Substitutions in an antibody Fv against single-stranded DNA-binding protein

The target, single-stranded DNA-binding protein: MNYAIFTVKVIKNSGQSFFADGTALTELTVQLPQIRKNTAKTILQLSIWGKLSYDVAKYYQPDDYVIIEGYVSIRDLNMDRVVNLIDKQVEISVFKLYPLLLKS

The starting Fv, with heavy (HC) and light (LC) chains each numbered sequentially: VH: EVQLVESGGGLVQPGGSLRLSCAASEITSGISLMRWVRQAPGKGLEWVSDILSNGNKSYADSVKGRFSISRDNSKNTMYLQMSDLRAEDTAVYYCARLPTRDSPDPFVWGQGTTVTVSS VL: DIQMTQSPASLSASVGDRVTISCQASQDVYNALNWYQHKPGRAPKLLIFDASSSFTGVPSRFSGSGSGTHFTLTISSLQPEDIATYYCLQRFTTPLTFGGGTKVEIK

Folding the sequences together gives this model.
């Protein structure tokens, strides 16, 4: 089973992009809560697609806190062709998102 | 040019299993959607399953619990593991790769692979 | 699940005729409606997405219209190469569902 639930702070809402057939994709940049002193900030990329992506693109702003449910995946990034280095990006494919604390 | 090639079709008895493959010739992209669509003899098109490059997946009700979609992004290949096959699964199976609209990669289809479920 | 009903199931027209195919959704799909062309032995081909937007390379004689629950595909001047079965597809929600298809033939 691949399933995760997080409380996260929205850092950036990149808005909608689209697949070639019109299917919508919304991406958020989010931060995990930082509980301990001297812990580096953990930034995650969220992918929301389908009908949920429409709502997410419109209604969530930086500094909102949300609870997400999703699947975790790792995507290889081809960052440097000369040295054959592969950087990795942790992505969460969100299937549910709940408001926790919205900026007013 | 980018090509998708399906393989793994064939004749199988009811209750049997097959694994279909859909290999892209050389596309590498960050985000894409891959799709299976089938057509039974004399019938219309039916959506079977989607998988996003991050592993998020969905299935038609008719195949849930029996079919499992997966992808290996390092090989540009998508798989459809079919189990507990039934006569109504007899069809031509098409794969497709959908890039994002901003991508230079094209929206492409394979030519199809035939699955026949018969005793 | 969203049911997609196409009409007519088949039609026959002359080269140069205007052809109209309709598609009805059982619930609101907004503009998340695509049209596909399918010829025997070939992969499906996307013609129209978002109800009315033409996909790259599609001849201008193909156009789509509608929103919500009622949609149409129009071929303004039927050509011999347009012999095919045409399908609508809703992509508003999973499971994605095709219409039953409209077979277009030339007299």

All structures and outcomes here are computed predictions, not measurements.

What are HC L98V and LC R91Y likely to do to binding? Result: They are predicted to diminish it. Originally, HC L98 in CDR-H3 rests against target D21, while LC R91 in CDR-L3 hydrogen-bonds to the backbone of target D21 and G22. The mutant cannot be placed reliably, perhaps because it loses a positive charge near D21. The starting design remains the current lead.

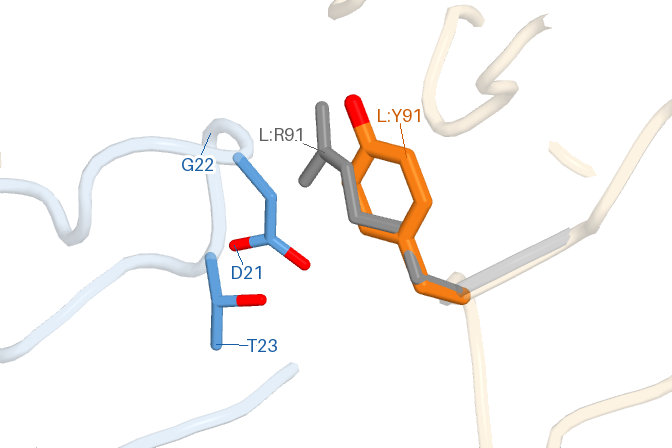
LC R91Y overlaid on the earlier pose near target D21, G22 and T23, with the old side chain gray, the new orange and target residues blue. In every panel, a dashed line is a polar contact in that particular model; the text goes by what most predictions agree on, which may be fewer bonds.

Do LC N34E and F49L bring about stronger predicted binding than the current lead's? Result: No, predicted binding is about the same. The pose changes. CDR-L1 position 34 loses its hydrogen bond to the target D21 backbone, and framework position 49 moves from target D21 to F18. Neither substitution is kept.

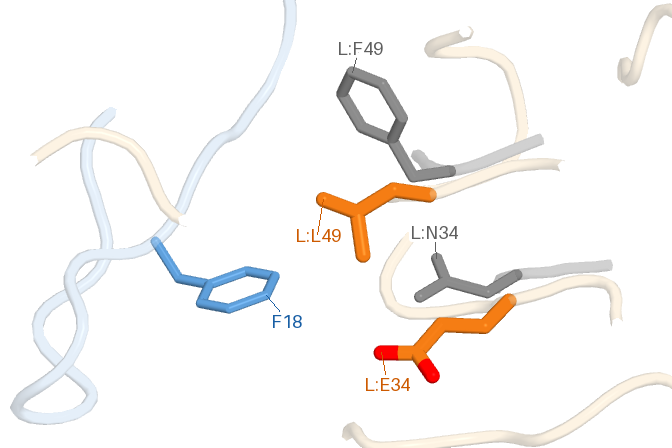
LC F49L and N34E with target F18, the old binder overlaid on the new pose.

Is the HC I31K, L52F mutant worth synthesizing, judged by predicted affinity? Result: Yes, it is predicted to bind better. In CDR-H1, position 31 trades nonpolar contact with target F19 and L25 for a hydrogen bond to S17 and a salt bridge with E27. In CDR-H2, HC F52 meets target F19 and W49 as leucine did, and its ring may suit these aromatic neighbors better. Either could explain the gain, and both enter the current lead.

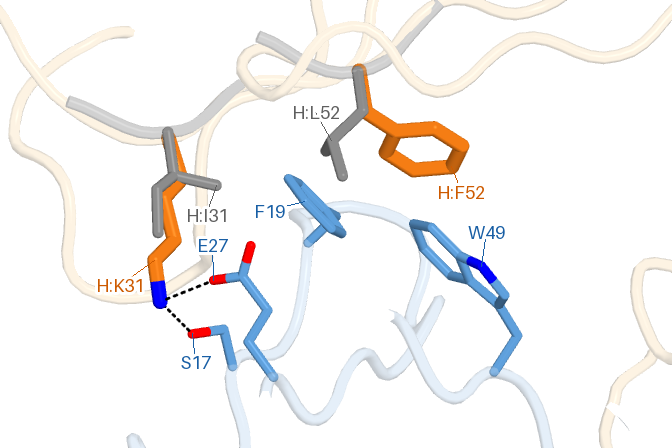
HC L52F and I31K with target S17, F19, E27 and W49, the old binder overlaid on the new pose.

Is the HC N56S, P99G mutant worth pursuing? Result: Not for binding, which is predicted to be about unchanged. CDR-H2 position 56 switches its hydrogen bond from target S47 to S93. In CDR-H3, glycine keeps the backbone hydrogen bond to target A20 but loses proline's packing there. The current lead stands.

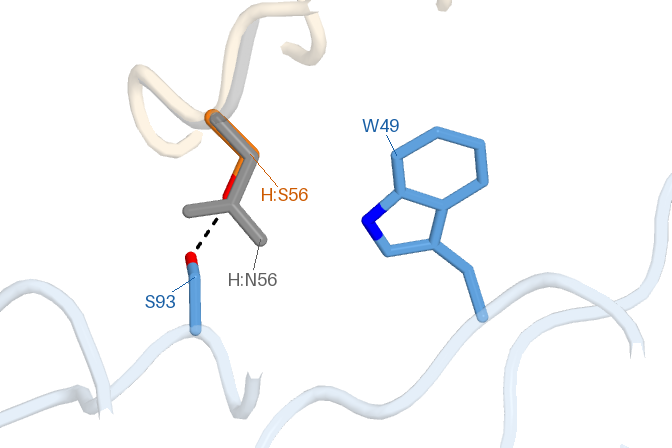
HC N56S with target W49 and S93, the old binder overlaid on the new pose.

Would HC L98I, P99T and T100A, all in CDR-H3, tighten or loosen the modelled grip? Result: Neither, by prediction. HC I98 adds target F19 to its contact with D21, while HC A100 largely gives up F19. HC T99 retains the backbone bond to target A20, which needs no particular side chain. The small changes may cancel, and none is kept.

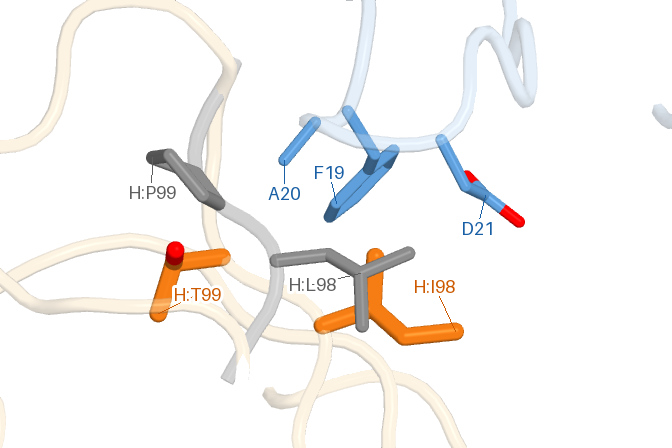
HC P99T and L98I beside target F19, A20 and D21.

Are HC F52L, L98T and T100V expected to let the binder engage more strongly? Result: No, less strongly, by prediction. In the current lead, HC F52 lies against target F19 and W49, HC L98 against D21, and HC T100 against F19. No dependable pose emerges for the mutant, so its contacts cannot explain the decline. It is set aside.

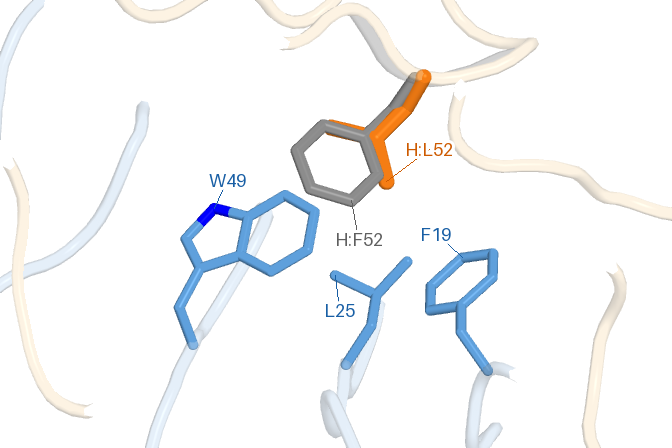
HC F52L overlaid on the earlier pose near target F19, L25 and W49.

What are HC S32D, N56S and T100P likely to do to binding? Result: They are expected to enhance it. HC S56 exchanges a hydrogen bond to target S47 for bonds to W49, E91 and S93, and nestles against W49. CDR-H1 position 32 only grazes target F19 before and after, and position 100 loosens its contact with F19. HC L33 gains target T23 and W49, and HC R35 bonds to T23, although HC K31 loses its salt bridge.

Since N56S brought no gain alongside P99G, its value may depend on its partners; proline could stiffen CDR-H3. This mutant becomes the current lead.

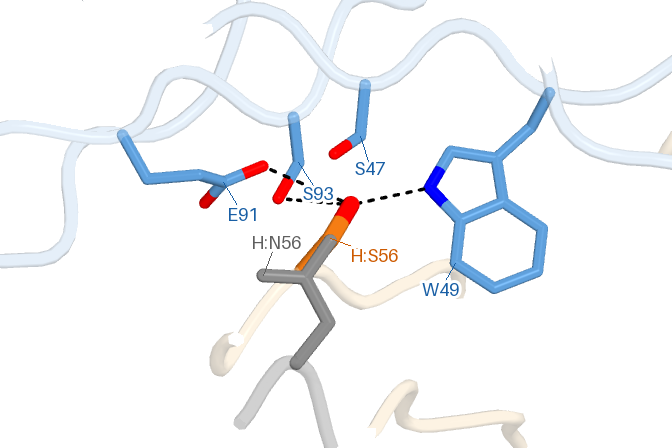
HC N56S among target S47, W49, E91 and S93.

Do HC R35S, LC N34Y and LC T93W bring about stronger computed binding? Result: No, predicted binding weakens greatly. In the current lead, HC R35 in CDR-H1 forms a salt bridge with target D21 and bonds to T23, LC N34 bonds to the D21 backbone, and LC T93 in CDR-L3 touches target K51. The mutant has no trustworthy pose and is dropped. Losing the salt bridge is a plausible cause, as is crowding by the new rings.

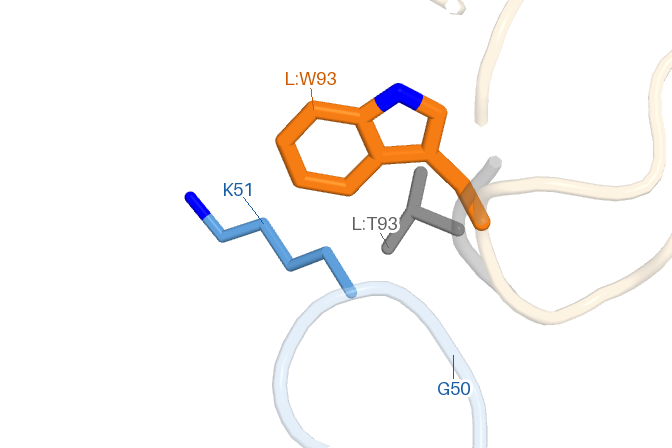
LC T93W overlaid on the earlier pose near target G50 and K51.

Is the HC D32A, L33T, S58Y mutant worth synthesizing? Result: No, it is predicted to bind worse. Position 32 stays peripheral, but the shorter HC T33 keeps only target F19, losing T23 and W49. HC Y58 in CDR-H2 retains target W49 and adds S93 and the S47 backbone. However, the pose shifts and HC S56 loses target W49 and E91, so tyrosine's bulk may cost more than it adds. The current lead stays.

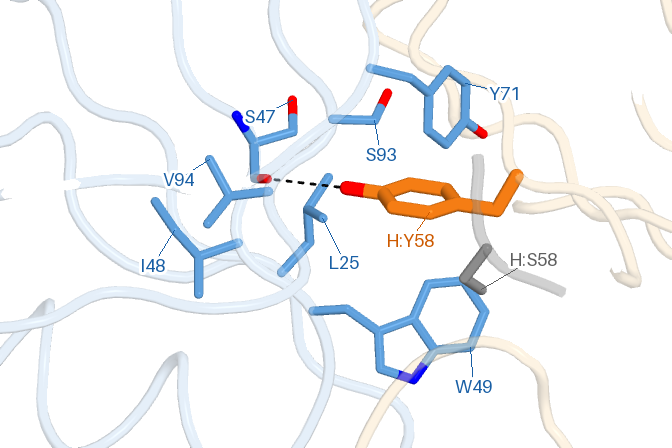
HC S58Y with target L25, S47, I48, W49, Y71, S93 and V94.

Is the HC F52W, HC R101L, LC F55L mutant worth pursuing? Result: No, it is predicted to bind far worse. HC W52 keeps target F19 and L25 but trades W49 for E27, and HC S56 loses its bond to target E91. HC L101 in CDR-H3 preserves arginine's backbone bond and packing with target F18, while CDR-L2 position 55 still just brushes target A20. Tryptophan may be too large, but these modest changes hardly explain such a drop. Nothing is kept.

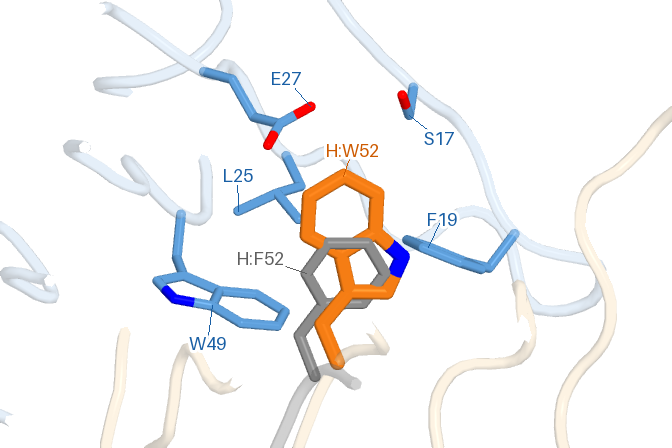
HC F52W with target S17, F19, L25, E27 and W49.

Would HC L98I, LC R91E and LC F92I tighten or loosen the modelled grip? Result: Loosen it greatly, the prediction says. LC E91 replaces arginine's bonds to the target D21 and G22 backbone with bonds to T23, and puts a negative charge beside D21. Repulsion is the likeliest culprit, since HC I98 still meets target D21 and LC I92 keeps phenylalanine's backbone bond and packing with target K51. The current lead is unchanged.

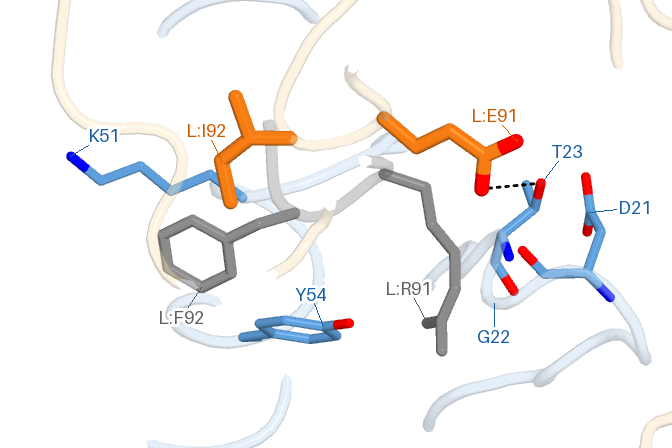
LC R91E and F92I near target D21, G22, T23, K51 and Y54.

Are HC L33I, HC N54L and LC T93S expected to let the binder engage more strongly? Result: No, less strongly as modelled. HC I33 loses target T23, and LC S93 lets go of target K51. In CDR-H2, HC L54 gives up asparagine's contacts with target S47 and E91, bonding only through its backbone to R75. Leucine probably suits this polar patch poorly. The mutant is discarded.

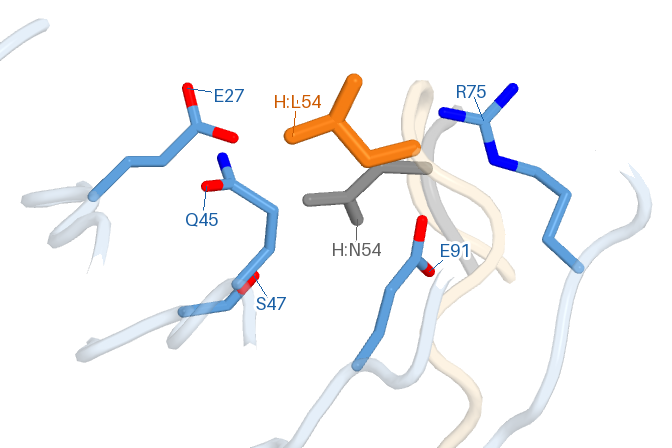
HC N54L with target E27, Q45, S47, R75 and E91.

What are HC P99G and LC F92Y likely to do to binding? Result: They are predicted to diminish it. HC G99 keeps only its backbone bond to target A20, while LC Y92 still touches target K51 but loses the backbone bond there. The pose shifts, taking HC L33 off target F19 and W49. P99G was tolerated earlier, which points to F92Y or the changed context. Neither is kept.

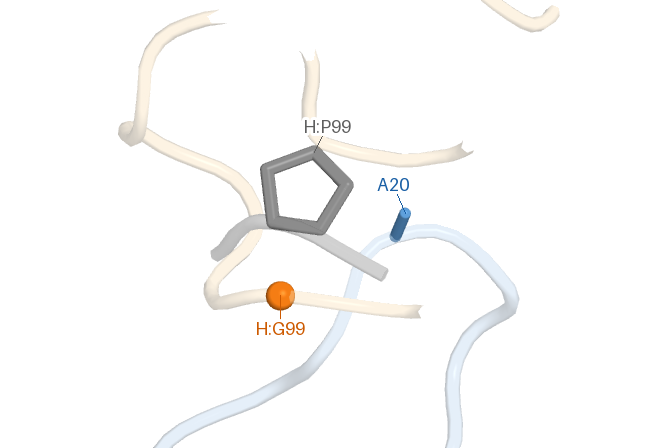
HC P99G beside target A20.

Do HC S56L, K57R and S58T, all in CDR-H2, bring about stronger predicted binding? Result: No, modelled binding weakens. HC L56 touches target W49 and S93, but its side chain cannot make serine's hydrogen bonds. Position 57 loses its bonds to target S73 and S93, and position 58 leaves W49. The loss of these polar links may explain the decline, and the current lead holds.

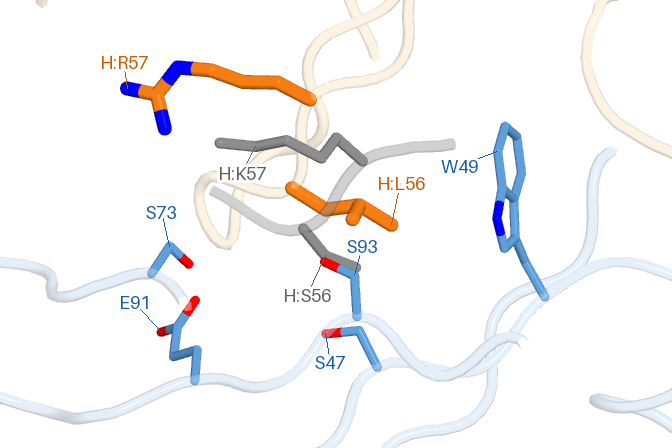
HC S56L and K57R with target S47, W49, S73, E91 and S93.

Is the HC N54S, HC D105N, LC Y30D mutant worth synthesizing? Result: Yes, it is expected to bind better. HC S54 leaves target S47 and E91 to hydrogen-bond with E27 and, through its backbone, R75. LC D30 in CDR-L1 forms a salt bridge with target K51, where tyrosine had no lasting contact. CDR-H3 position 105 remains off the target.

HC K57 also gains a salt bridge with target E91, while HC F52 and S56 leave W49. Better charge pairing plausibly drives the gain, though no substitution is tested alone. All three are kept.

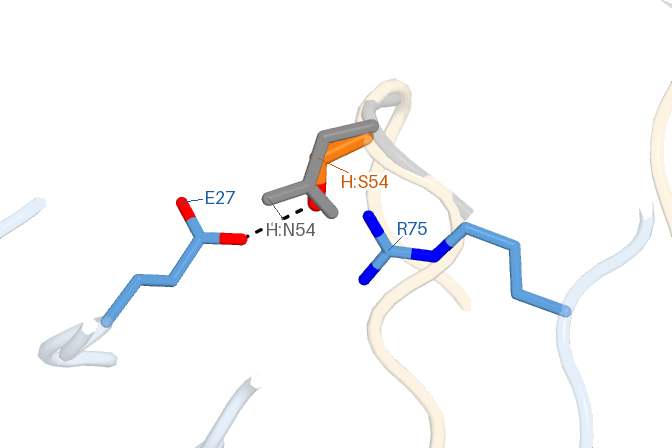
HC N54S with target E27 and R75, the old binder overlaid on the new pose.

This mutant is the best overall, carrying HC I31K, S32D, L52F, N54S, N56S, T100P and D105N, plus LC Y30D. It is predicted to bind far better than the start, with a moderately confident interface.

Final sequence: VH: EVQLVESGGGLVQPGGSLRLSCAASEITSGKDLMRWVRQAPGKGLEWVSDIFSSGSKSYADSVKGRFSISRDNSKNTMYLQMSDLRAEDTAVYYCARLPPRDSPNPFVWGQGTTVTVSS VL: DIQMTQSPASLSASVGDRVTISCQASQDVDNALNWYQHKPGRAPKLLIFDASSSFTGVPSRFSGSGSGTHFTLTISSLQPEDIATYYCLQRFTTPLTFGGGTKVEIK

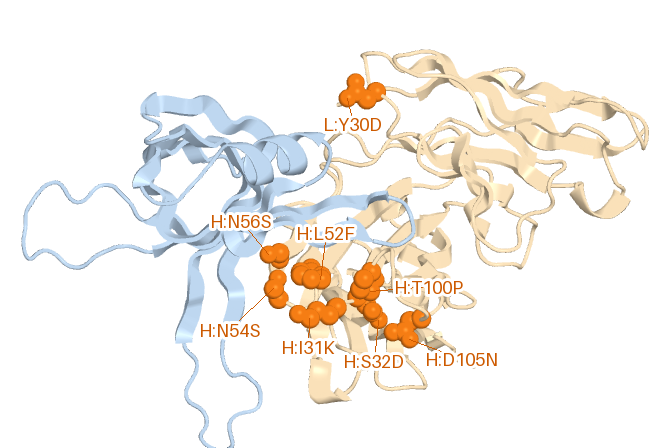
The final complex, with the target pale blue, the binder pale orange and side chains that differ from the start as orange spheres.

The predictions favor arginines at HC 35 and LC 91 around target D21, with LC N34 bonding to its backbone and CDR-H3 pairing backbone to backbone with target F18 and A20. They favor leucine at HC 33 against target F19, T23 and W49, and phenylalanine at HC 52 against target F19 and L25. Small polar side chains at HC 54 and 56 suit target E27 and R75, lysine at HC 57 complements target E91, and an acid at LC 30 complements target K51.

Because substitutions came in groups, the cautions are inferences: avoid removing or reversing positive charge near target D21, shortening HC 33, enlarging HC 52 beyond phenylalanine or HC 58 beyond serine, and putting leucine at HC 54 or 56.